# Reading a nanobody interface, change by change

The target is an ABM domain-containing protein from Bacillales.

Target sequence: MANTEQIIIVARFTLKPNMKEKFMQLLVPLFDRMSQEATFVNAIVHEDIDNPDDVVFYEIWNCSKETWLAEEATKPYRETPNQQAASIMIGRTMNWLVSTGEWGSNLTAGKRH

Starting nanobody, numbered sequentially along the chain: EVQLVESGGGLVKPGGSLRLSCAASGFTSSIDNMAWFRQAPGKEREFVSAILKSGVTSYVDSVKGRFTISRDNAKNSLYLQMNSLRAEDTAVYYCAALTLSLALFGYPDYWGQGTLVTVSS

A model of the two together, with the target as the first chain:
């Protein structure tokens, strides 16, 4: 039976000036490892057109918020990226969402390959 | 100042029990996830158990059925009851906390100094 619970995480990171390239470099190994998790669906990283020091994640996971917090949030591969990011960010917001509808299903991530 | 202070470590024989405690103070926002990690000599720190504010728990497979995590949300205290201890449970045990307002990529952002557990004949 397929997992019927799916959450979307939208996280906005506000960086110290001129730290975007450094932030993007630390994300590659994090997302590479994260994409191997059984409940992971996708993650899209966005730059904010009007706020050049902001980076926004859109992530989809096939689990509940409680399961994500209890099991995914404690996995060791997250330790180094969290330590590295702490010195380069000013703030973060996070929204936990459940989808109620979808239109146009052929979204291409922000990078063409 | 935010502090996590562990206690209850010590020397115990195989098959024995210990109860670890962690007191959290100085937090200005709710603690969403509290956890125990451990680090054995010469090894990387590993996850042991976590408990959410809601009471939902998780455990690494090697301790399931032997260890029980609990928390007292009113006191901001975390506990780990360790039964049927084995030599491989020897480690420094760390209390860890995650607040959603400060968690960057979902990993605990506050850590205690650790308490040593030694399981030995």
């Amino acid at each position: 039976m397929a997992n019927t619970e799916q959450i979307i995480i939208v996280a906005r990171f506000t960086l110290k000036p001129n730290m975007k390239e450094k932030f993007m470099q630390l994300l590659v190994p994090l997302f590479d490892r994260m994409s191997q998790e059984a409940t992971f669906v996708n993650a899209i990283v966005h730059e904010d057109i009007d706020n050049p020091d902001d980076v926004v994640f859109y992530e989809i996971w096939n689990c509940s918020k409680e399961t994500w917090l209890a099991e995914e949030a404690t996995k060791p591969y997250r330790e180094t990226p969290n330590q590295q990011a702490a010195s380069i960010m000013i703030g973060r917001t996070m929204n936990w969402l459940v989808s109620t509808g979808e239109w146009g299903s052929n979204l291409t991530a922000g990078k063409r390959h | 100042e935010v502090q996590l202070v562990e206690s209850g470590g010590g020397l115990v024989k195989p098959g024995g029990s210990l109860r670890l405690s962690c007191a959290a103070s100085g937090f200005t926002s709710s603690i969403d996830n509290m956890a125990w990690f451990r680090q054995a000599p010469g090894k990387e720190r590993e996850f042991v158990s976590a408990i959410l504010k809601s009471g939902v728990t998780s455990y690494v497979d090697s301790v399931k059925g032997r260890f029980t995590i609990s928390r007292d949300n009113a006191k901001n205290s975390l506990y780990l009851q360790m039964n049927s201890l084995r030599a491989e449970d020897t480690a420094v045990y760390y209390c860890a906390a995650l607040t959603l307002s400060l968690a960057l990529f979902g990993y605990p952002d506050y850590w205690g100094q650790g308490t040593l557990v030694t399981v030995s004949s």

All structures and binding outcomes described here are computed, not measured.

## 1. S58I and S101W

Binder S58, in CDR2, rests against target A70 and E71 and hydrogen-bonds to the A70 backbone, while binder S101, in CDR3, grazes target R92. What happens when both become large and hydrophobic?

The variant ranks worse than the start, which remains the running best. No reliable pose emerges. Isoleucine lacks serine's hydrogen-bonding hydroxyl, a plausible cost, though the tryptophan may contribute.

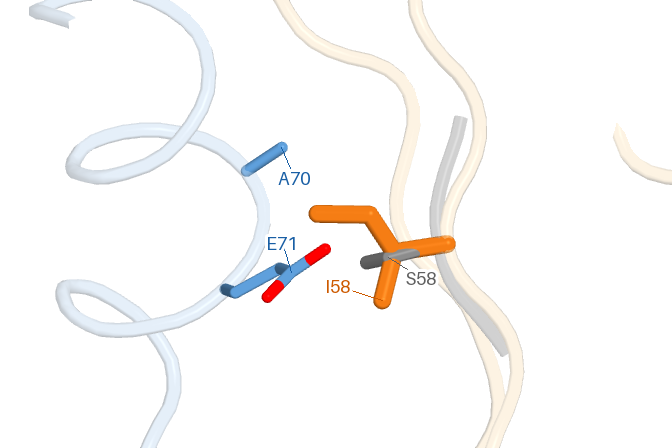
S58I overlaid on the earlier pose beside target A70 and E71, with the old side chain gray, the new one orange and target residues blue. Throughout, dashed lines are the polar contacts of just the one model drawn; the description keeps to bonds found in a majority of the models.

## 2. L52K and F105L

In CDR2, L52 touches target E66, L69 and A70. CDR3's F105 sits in a hydrophobic pocket that includes target F13, F23, L26, L27, L30 and F57. How do lysine and leucine fare in their places?

Together they rank worse, leaving the binder's placement uncertain. Leucine may underfill the pocket, or lysine may suit the nonpolar contacts poorly.

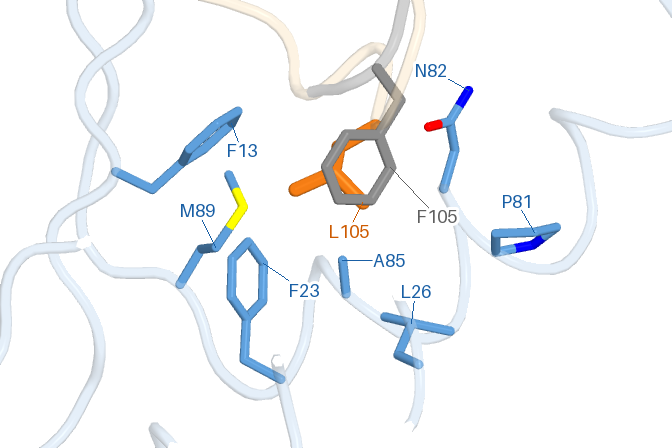
F105L among target F13, F23, L26 and P81.

## 3. G106F

Binder G106, in CDR3, only brushes target W68, A73, T74, R78 and N82. What does an aromatic ring do here?

It ranks worse, and the model settles on no dependable complex. The rigid ring may be the wrong shape for the available space.

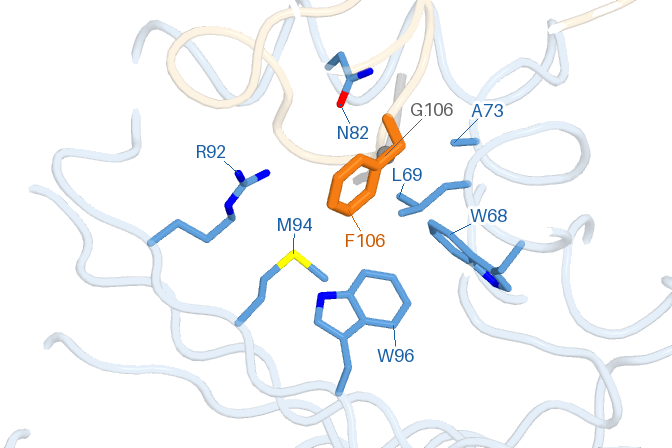
G106F with target W68, A73, M94 and W96.

## 4. L102D

CDR3's L102 makes no lasting contact with the target. Does trading it for a charged aspartate matter?

It does: L102D ranks better and joins the running best. D102 has no steady partner either. Nearby, binder L100 gains contact with target L69, while binder L104 and Y107 give up some contacts. These shifts do not explain the gain, though aspartate may suit a solvent-facing position better.

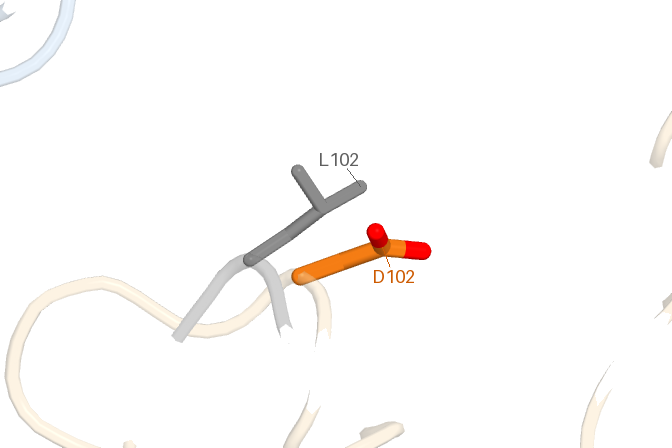
L102D, with no target residue near enough to draw.

## 5. F105I and G106I

Binder F105 fills the hydrophobic pocket, and its neighbor G106 skims target W68 and A73. What if both become isoleucine?

This variant ranks far worse and has no trustworthy pose. Two adjacent β-branched residues may strain the loop, or isoleucine may fit the pocket badly; the pair cannot tell us which change is responsible.

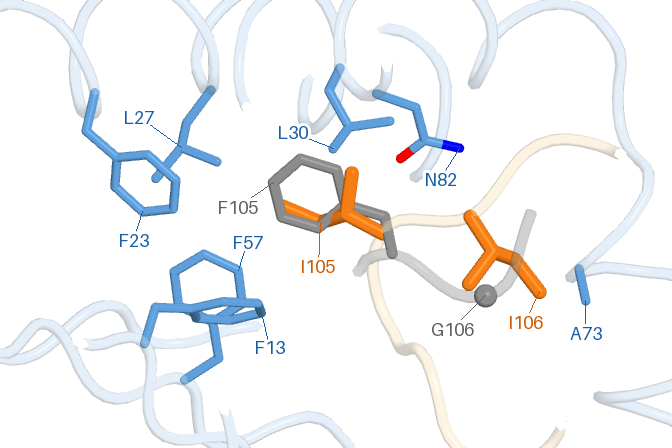
F105I and G106I with target F13, F23, F57 and A73.

## 6. N33V and L52F

In CDR1, N33 hydrogen-bonds to the backbone of target L69, and binder L52 lies against target E66, L69 and A70. How do valine and phenylalanine compare?

They rank worse than the running best. Their contacts cannot be read reliably, but valine has no side-chain donor for that bond, and the ring may crowd the helix.

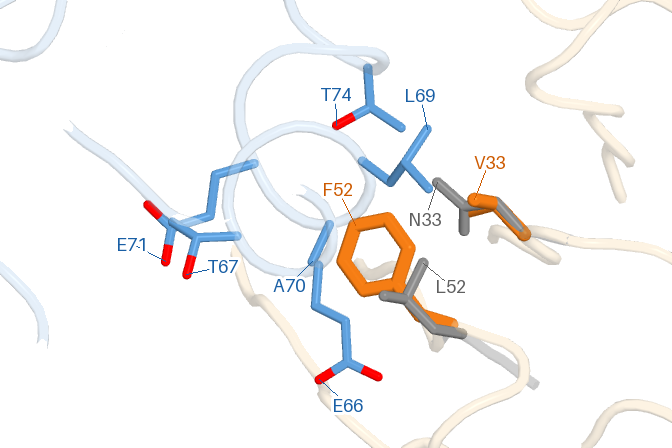
N33V and L52F overlaid on the earlier pose near target E66, L69 and A70.

## 7. L52Y

Now binder L52 changes alone. How does tyrosine suit its spot against target E66, L69 and A70?

Tyrosine ranks far worse, with no well-defined complex. A reasonable inference is that CDR2 sits too close to this helix to accommodate a large aromatic group.

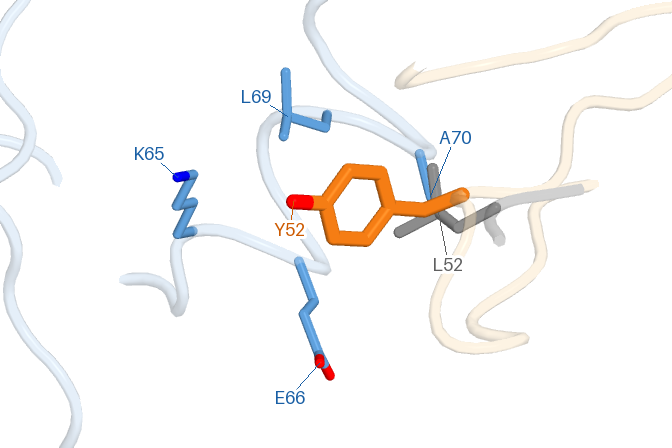
L52Y beside target K65, E66, L69 and A70.

## 8. L100E

CDR3's L100 leans on target L69 and hydrogen-bonds through its backbone to target R92. What comes of putting glutamate here?

The result ranks far worse, and its pose is unresolved. Despite the nearby arginine, placing a charge against a nonpolar surface probably costs more than any salt bridge returns.

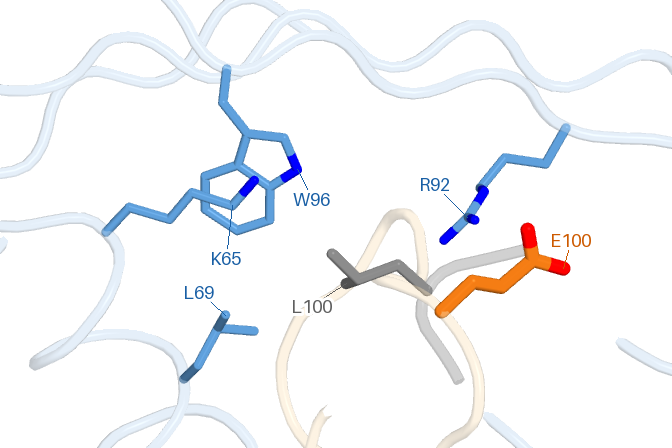
L100E overlaid on the earlier pose with target K65, L69, R92 and W96.

## 9. A103S and L104P

In CDR3, A103 and L104 both make backbone hydrogen bonds to target R92, and the leucine covers target N82, A85, A86 and M89. What do a hydroxyl and a proline ring do to this stretch?

The variant ranks far better, and both changes are carried forward. S103 hydrogen-bonds to target N82, while P104 meets target F13, M89 and R92 and keeps its backbone bond. Binder G106 and Y107 gain backbone bonds to target N82 and A73, respectively. Proline may preorganize the loop while serine anchors it, but neither is tested alone.

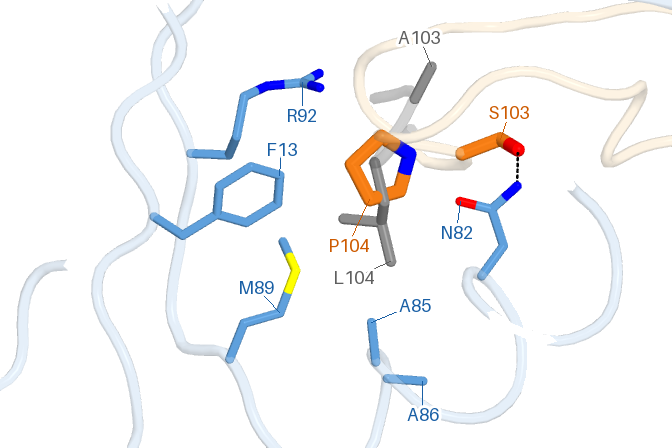
A103S and L104P with target F13, N82, M89 and R92.

## 10. Y107L

CDR3's Y107 lies across target T74, K75, P76, R78 and E79, with a backbone bond to A73. Can leucine stand in?

With leucine the design ranks far worse and lacks a convincing pose. This largely polar stretch probably favors a broad, flat ring over a shorter, branched chain.

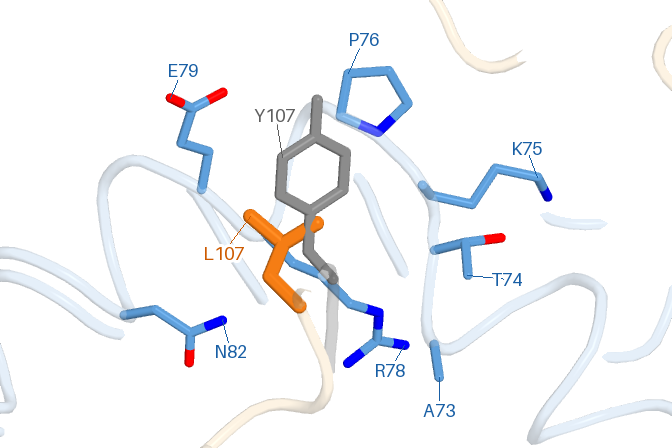
Y107L against target T74, K75, R78 and E79.

## 11. L52V and G106I

Binder L52 contacts target E66, L69 and A70, whereas binder G106 offers just a backbone bond to target N82. What if the first shrinks and the second grows?

This pair ranks better and becomes the running best. V52 keeps leucine's partners. I106 reaches target W68, A73, M94 and W96, with backbone bonds to R78 and N82. Covering that hydrophobic patch likely helps, although valine may share the credit. Since I106 is tolerated here, F105I becomes the stronger suspect in variant 5, albeit in a different loop sequence.

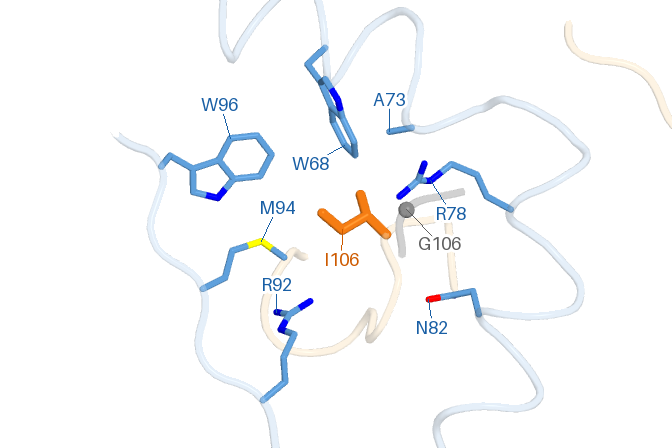
G106I with target W68, A73, M94 and W96.

## 12. S54L

CDR2's S54 only just reaches target E66. Does a longer, nonpolar side chain make a difference?

The variant ranks about the same and is not kept. L54 does rest on target E66, but leucine against a charged residue at the rim probably adds little.

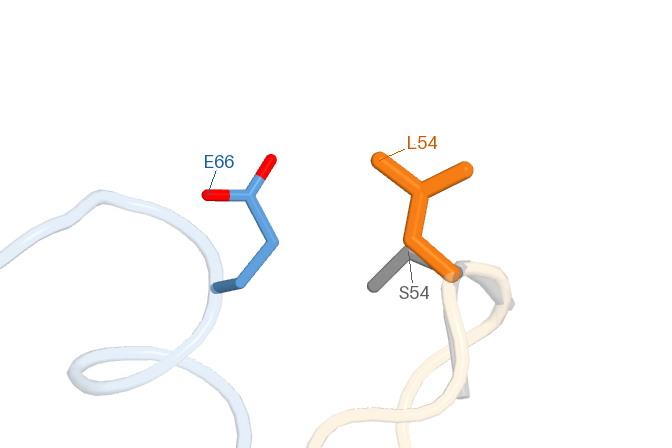
S54L next to target E66.

## 13. N33R and S101N

Binder N33 bonds to the backbone of target L69, and binder S101 has a glancing contact with target R92. How do arginine and asparagine perform?

They rank worse. R33 bonds to the backbones of target L69 and A73, while N101 stays peripheral. However, binder I106 loses its contact with target A73 and its bond to R78, suggesting that arginine gains its place at CDR3's expense.

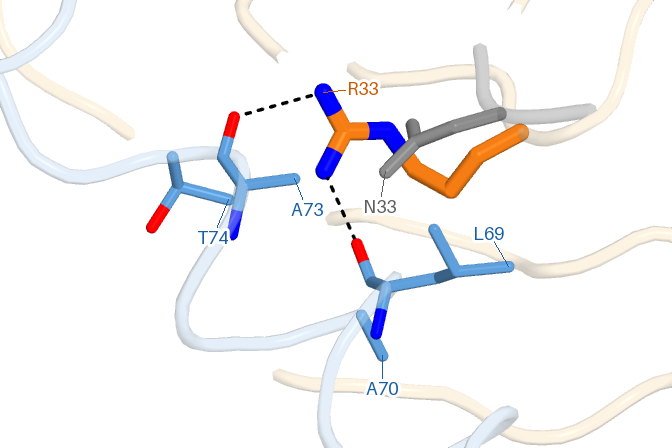
N33R near target L69, A70, A73 and T74.

## 14. S101R

Binder S101 sits at the fringe of target R92. What happens if it too becomes arginine?

The ranking is essentially unchanged, and the running best stands. R101 still hardly meets the target, so the like charges can presumably stay apart.

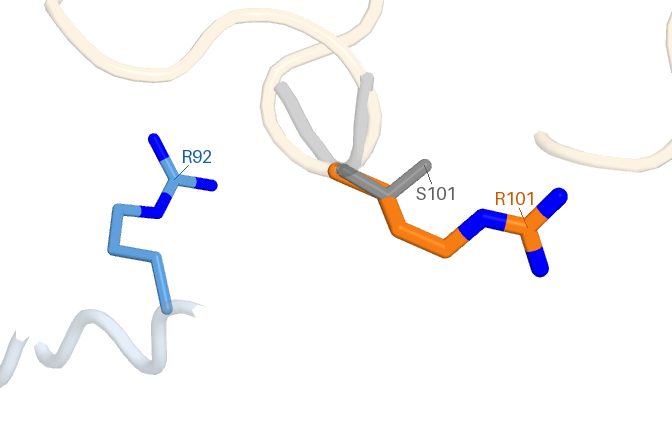
S101R beside target R92.

## 15. Y107K

Binder Y107 now spans target T74, K75, R78, E79 and N82. How does lysine fare among these mixed charges?

Lysine ranks far worse, and no clear binding mode appears. Target K75 and R78 may repel it, but since neutral leucine also fares badly, loss of the ring is the simpler explanation.

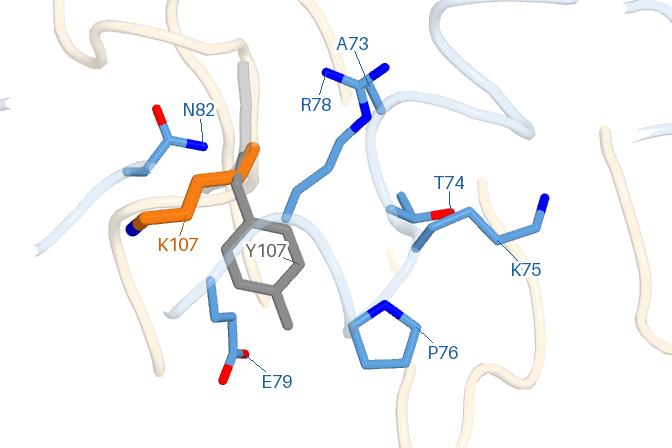
Y107K with target T74, K75, R78 and E79.

## 16. P104L and I106G

Binder P104 touches target A85, A86 and M89, and binder I106 touches target W68, A73, M94 and W96. What if both return to their starting identities?

The reversal ranks worse. L104 covers the same residues as proline, but G106 leaves the hydrophobic patch almost bare. Lost packing and a looser loop could both contribute.

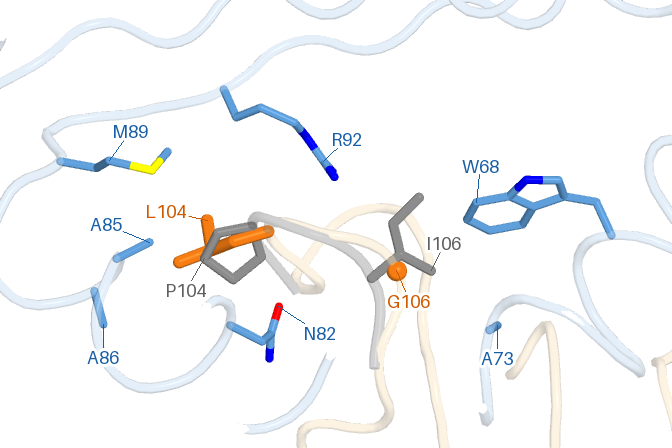
P104L and I106G with target W68, A73, A85 and M89.

## 17. S58L and P108M

Binder S58 hydrogen-bonds to the backbone of target A70, while CDR3's P108 lightly touches target A73. What do two longer hydrophobic residues bring?

The variant ranks far worse. L58 contacts target A70 and E71 without the hydrogen bond, and M108 remains marginal. Binder I106 also loses target A73, and binder Y107 its bond to target N82. As in variant 1, the missing hydroxyl may matter, though removing proline could also unsettle CDR3.

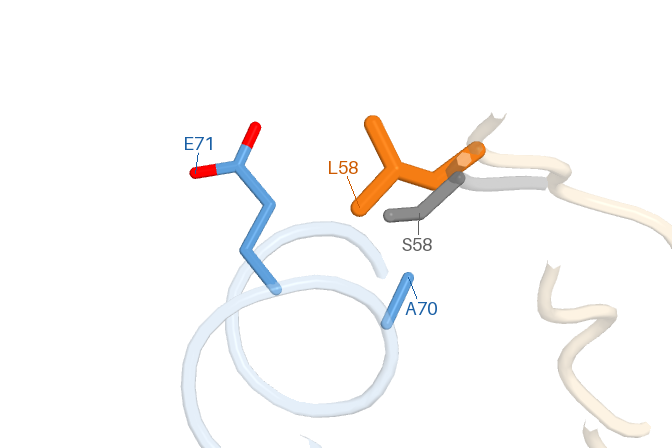
S58L beside target A70 and E71.

## 18. L100H and Y107F

Binder L100 meets target W96 and bonds through its backbone to R92; binder Y107 covers target T74, K75, R78, E79 and N82. Are histidine and phenylalanine equivalent to them?

Not in combination: they rank worse. Both keep their packing partners, but F107 lacks the backbone bond to target N82, and binder I106 loses target W96. Histidine's polarity or the missing tyrosine hydroxyl may shift the loop.

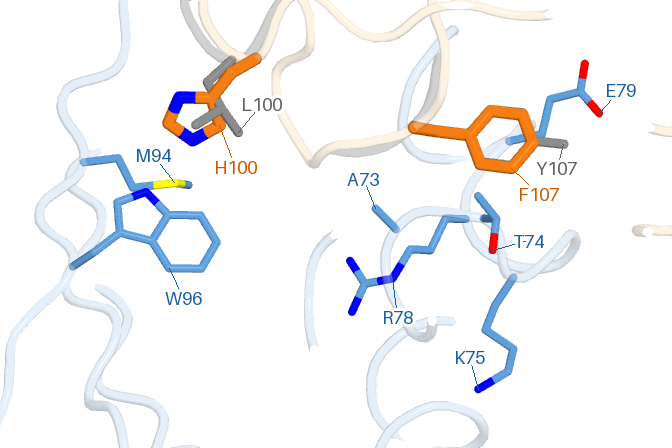
L100H and Y107F with target T74, R78, E79 and W96.

## 19. V56L and F105M

CDR2's V56 touches target E66, and binder F105 occupies the pocket around target F13, F23, L27, L30 and F57. How do leucine and methionine serve?

They rank about level with the running best and are not adopted. Both reproduce the old contacts, although binder Y107 loses its bond to target N82. Long, flexible methionine may mold to the pocket in a way that leucine and isoleucine cannot.

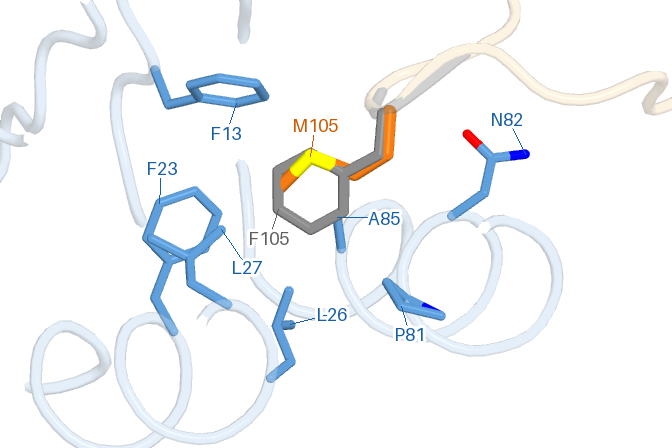
F105M among target F13, F23, L27 and P81.

## What this target wants

The best design overall is variant 11, which carries L52V, L102D, A103S, L104P and G106I. It ranks far better than the start, and its interface is predicted with confidence.

Final sequence: EVQLVESGGGLVKPGGSLRLSCAASGFTSSIDNMAWFRQAPGKEREFVSAIVKSGVTSYVDSVKGRFTISRDNAKNSLYLQMNSLRAEDTAVYYCAALTLSDSPFIYPDYWGQGTLVTVSS

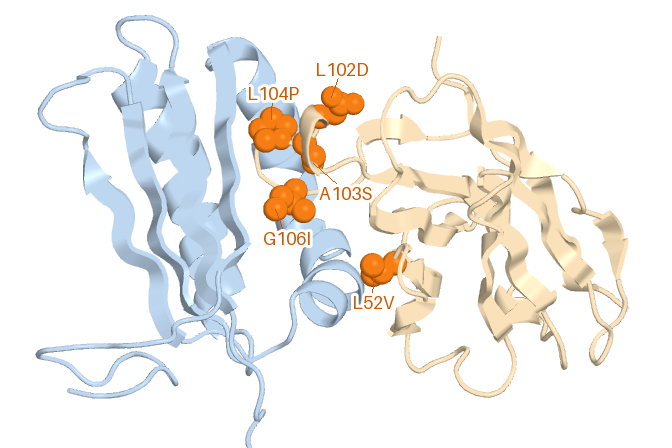
The whole final complex, with the target pale blue, the binder pale orange and side chains that differ from the start as orange spheres.

The predictions favor an interface carried by CDR3. Binder position 105 needs a large hydrophobic side chain for the pocket, with phenylalanine or apparently methionine serving. Isoleucine at 106 covers the patch around target W68 and W96, and tyrosine at 107 lies along the target from T74 to N82. Binder S103 and P104 are favored as a pair, within a loop that hydrogen-bonds to target R78, N82 and R92. Leucine suits binder position 100, and aspartate suits 102.

Around that core, the predictions favor a compact aliphatic residue at binder position 52, with N33 and S58 bonding to the target's helix backbone. Framework F37 and F47 contact target T74, and framework R45 pairs with target E79, though no variant tests them. Binder positions 54 and 101 tolerate the single changes tried.

The computed rankings argue against tyrosine at binder position 52, glutamate at 100, phenylalanine at 106, and leucine or lysine at 107. Less directly, because the changes come in pairs, they also discourage branched aliphatic residues at 105 and replacing N33 or S58.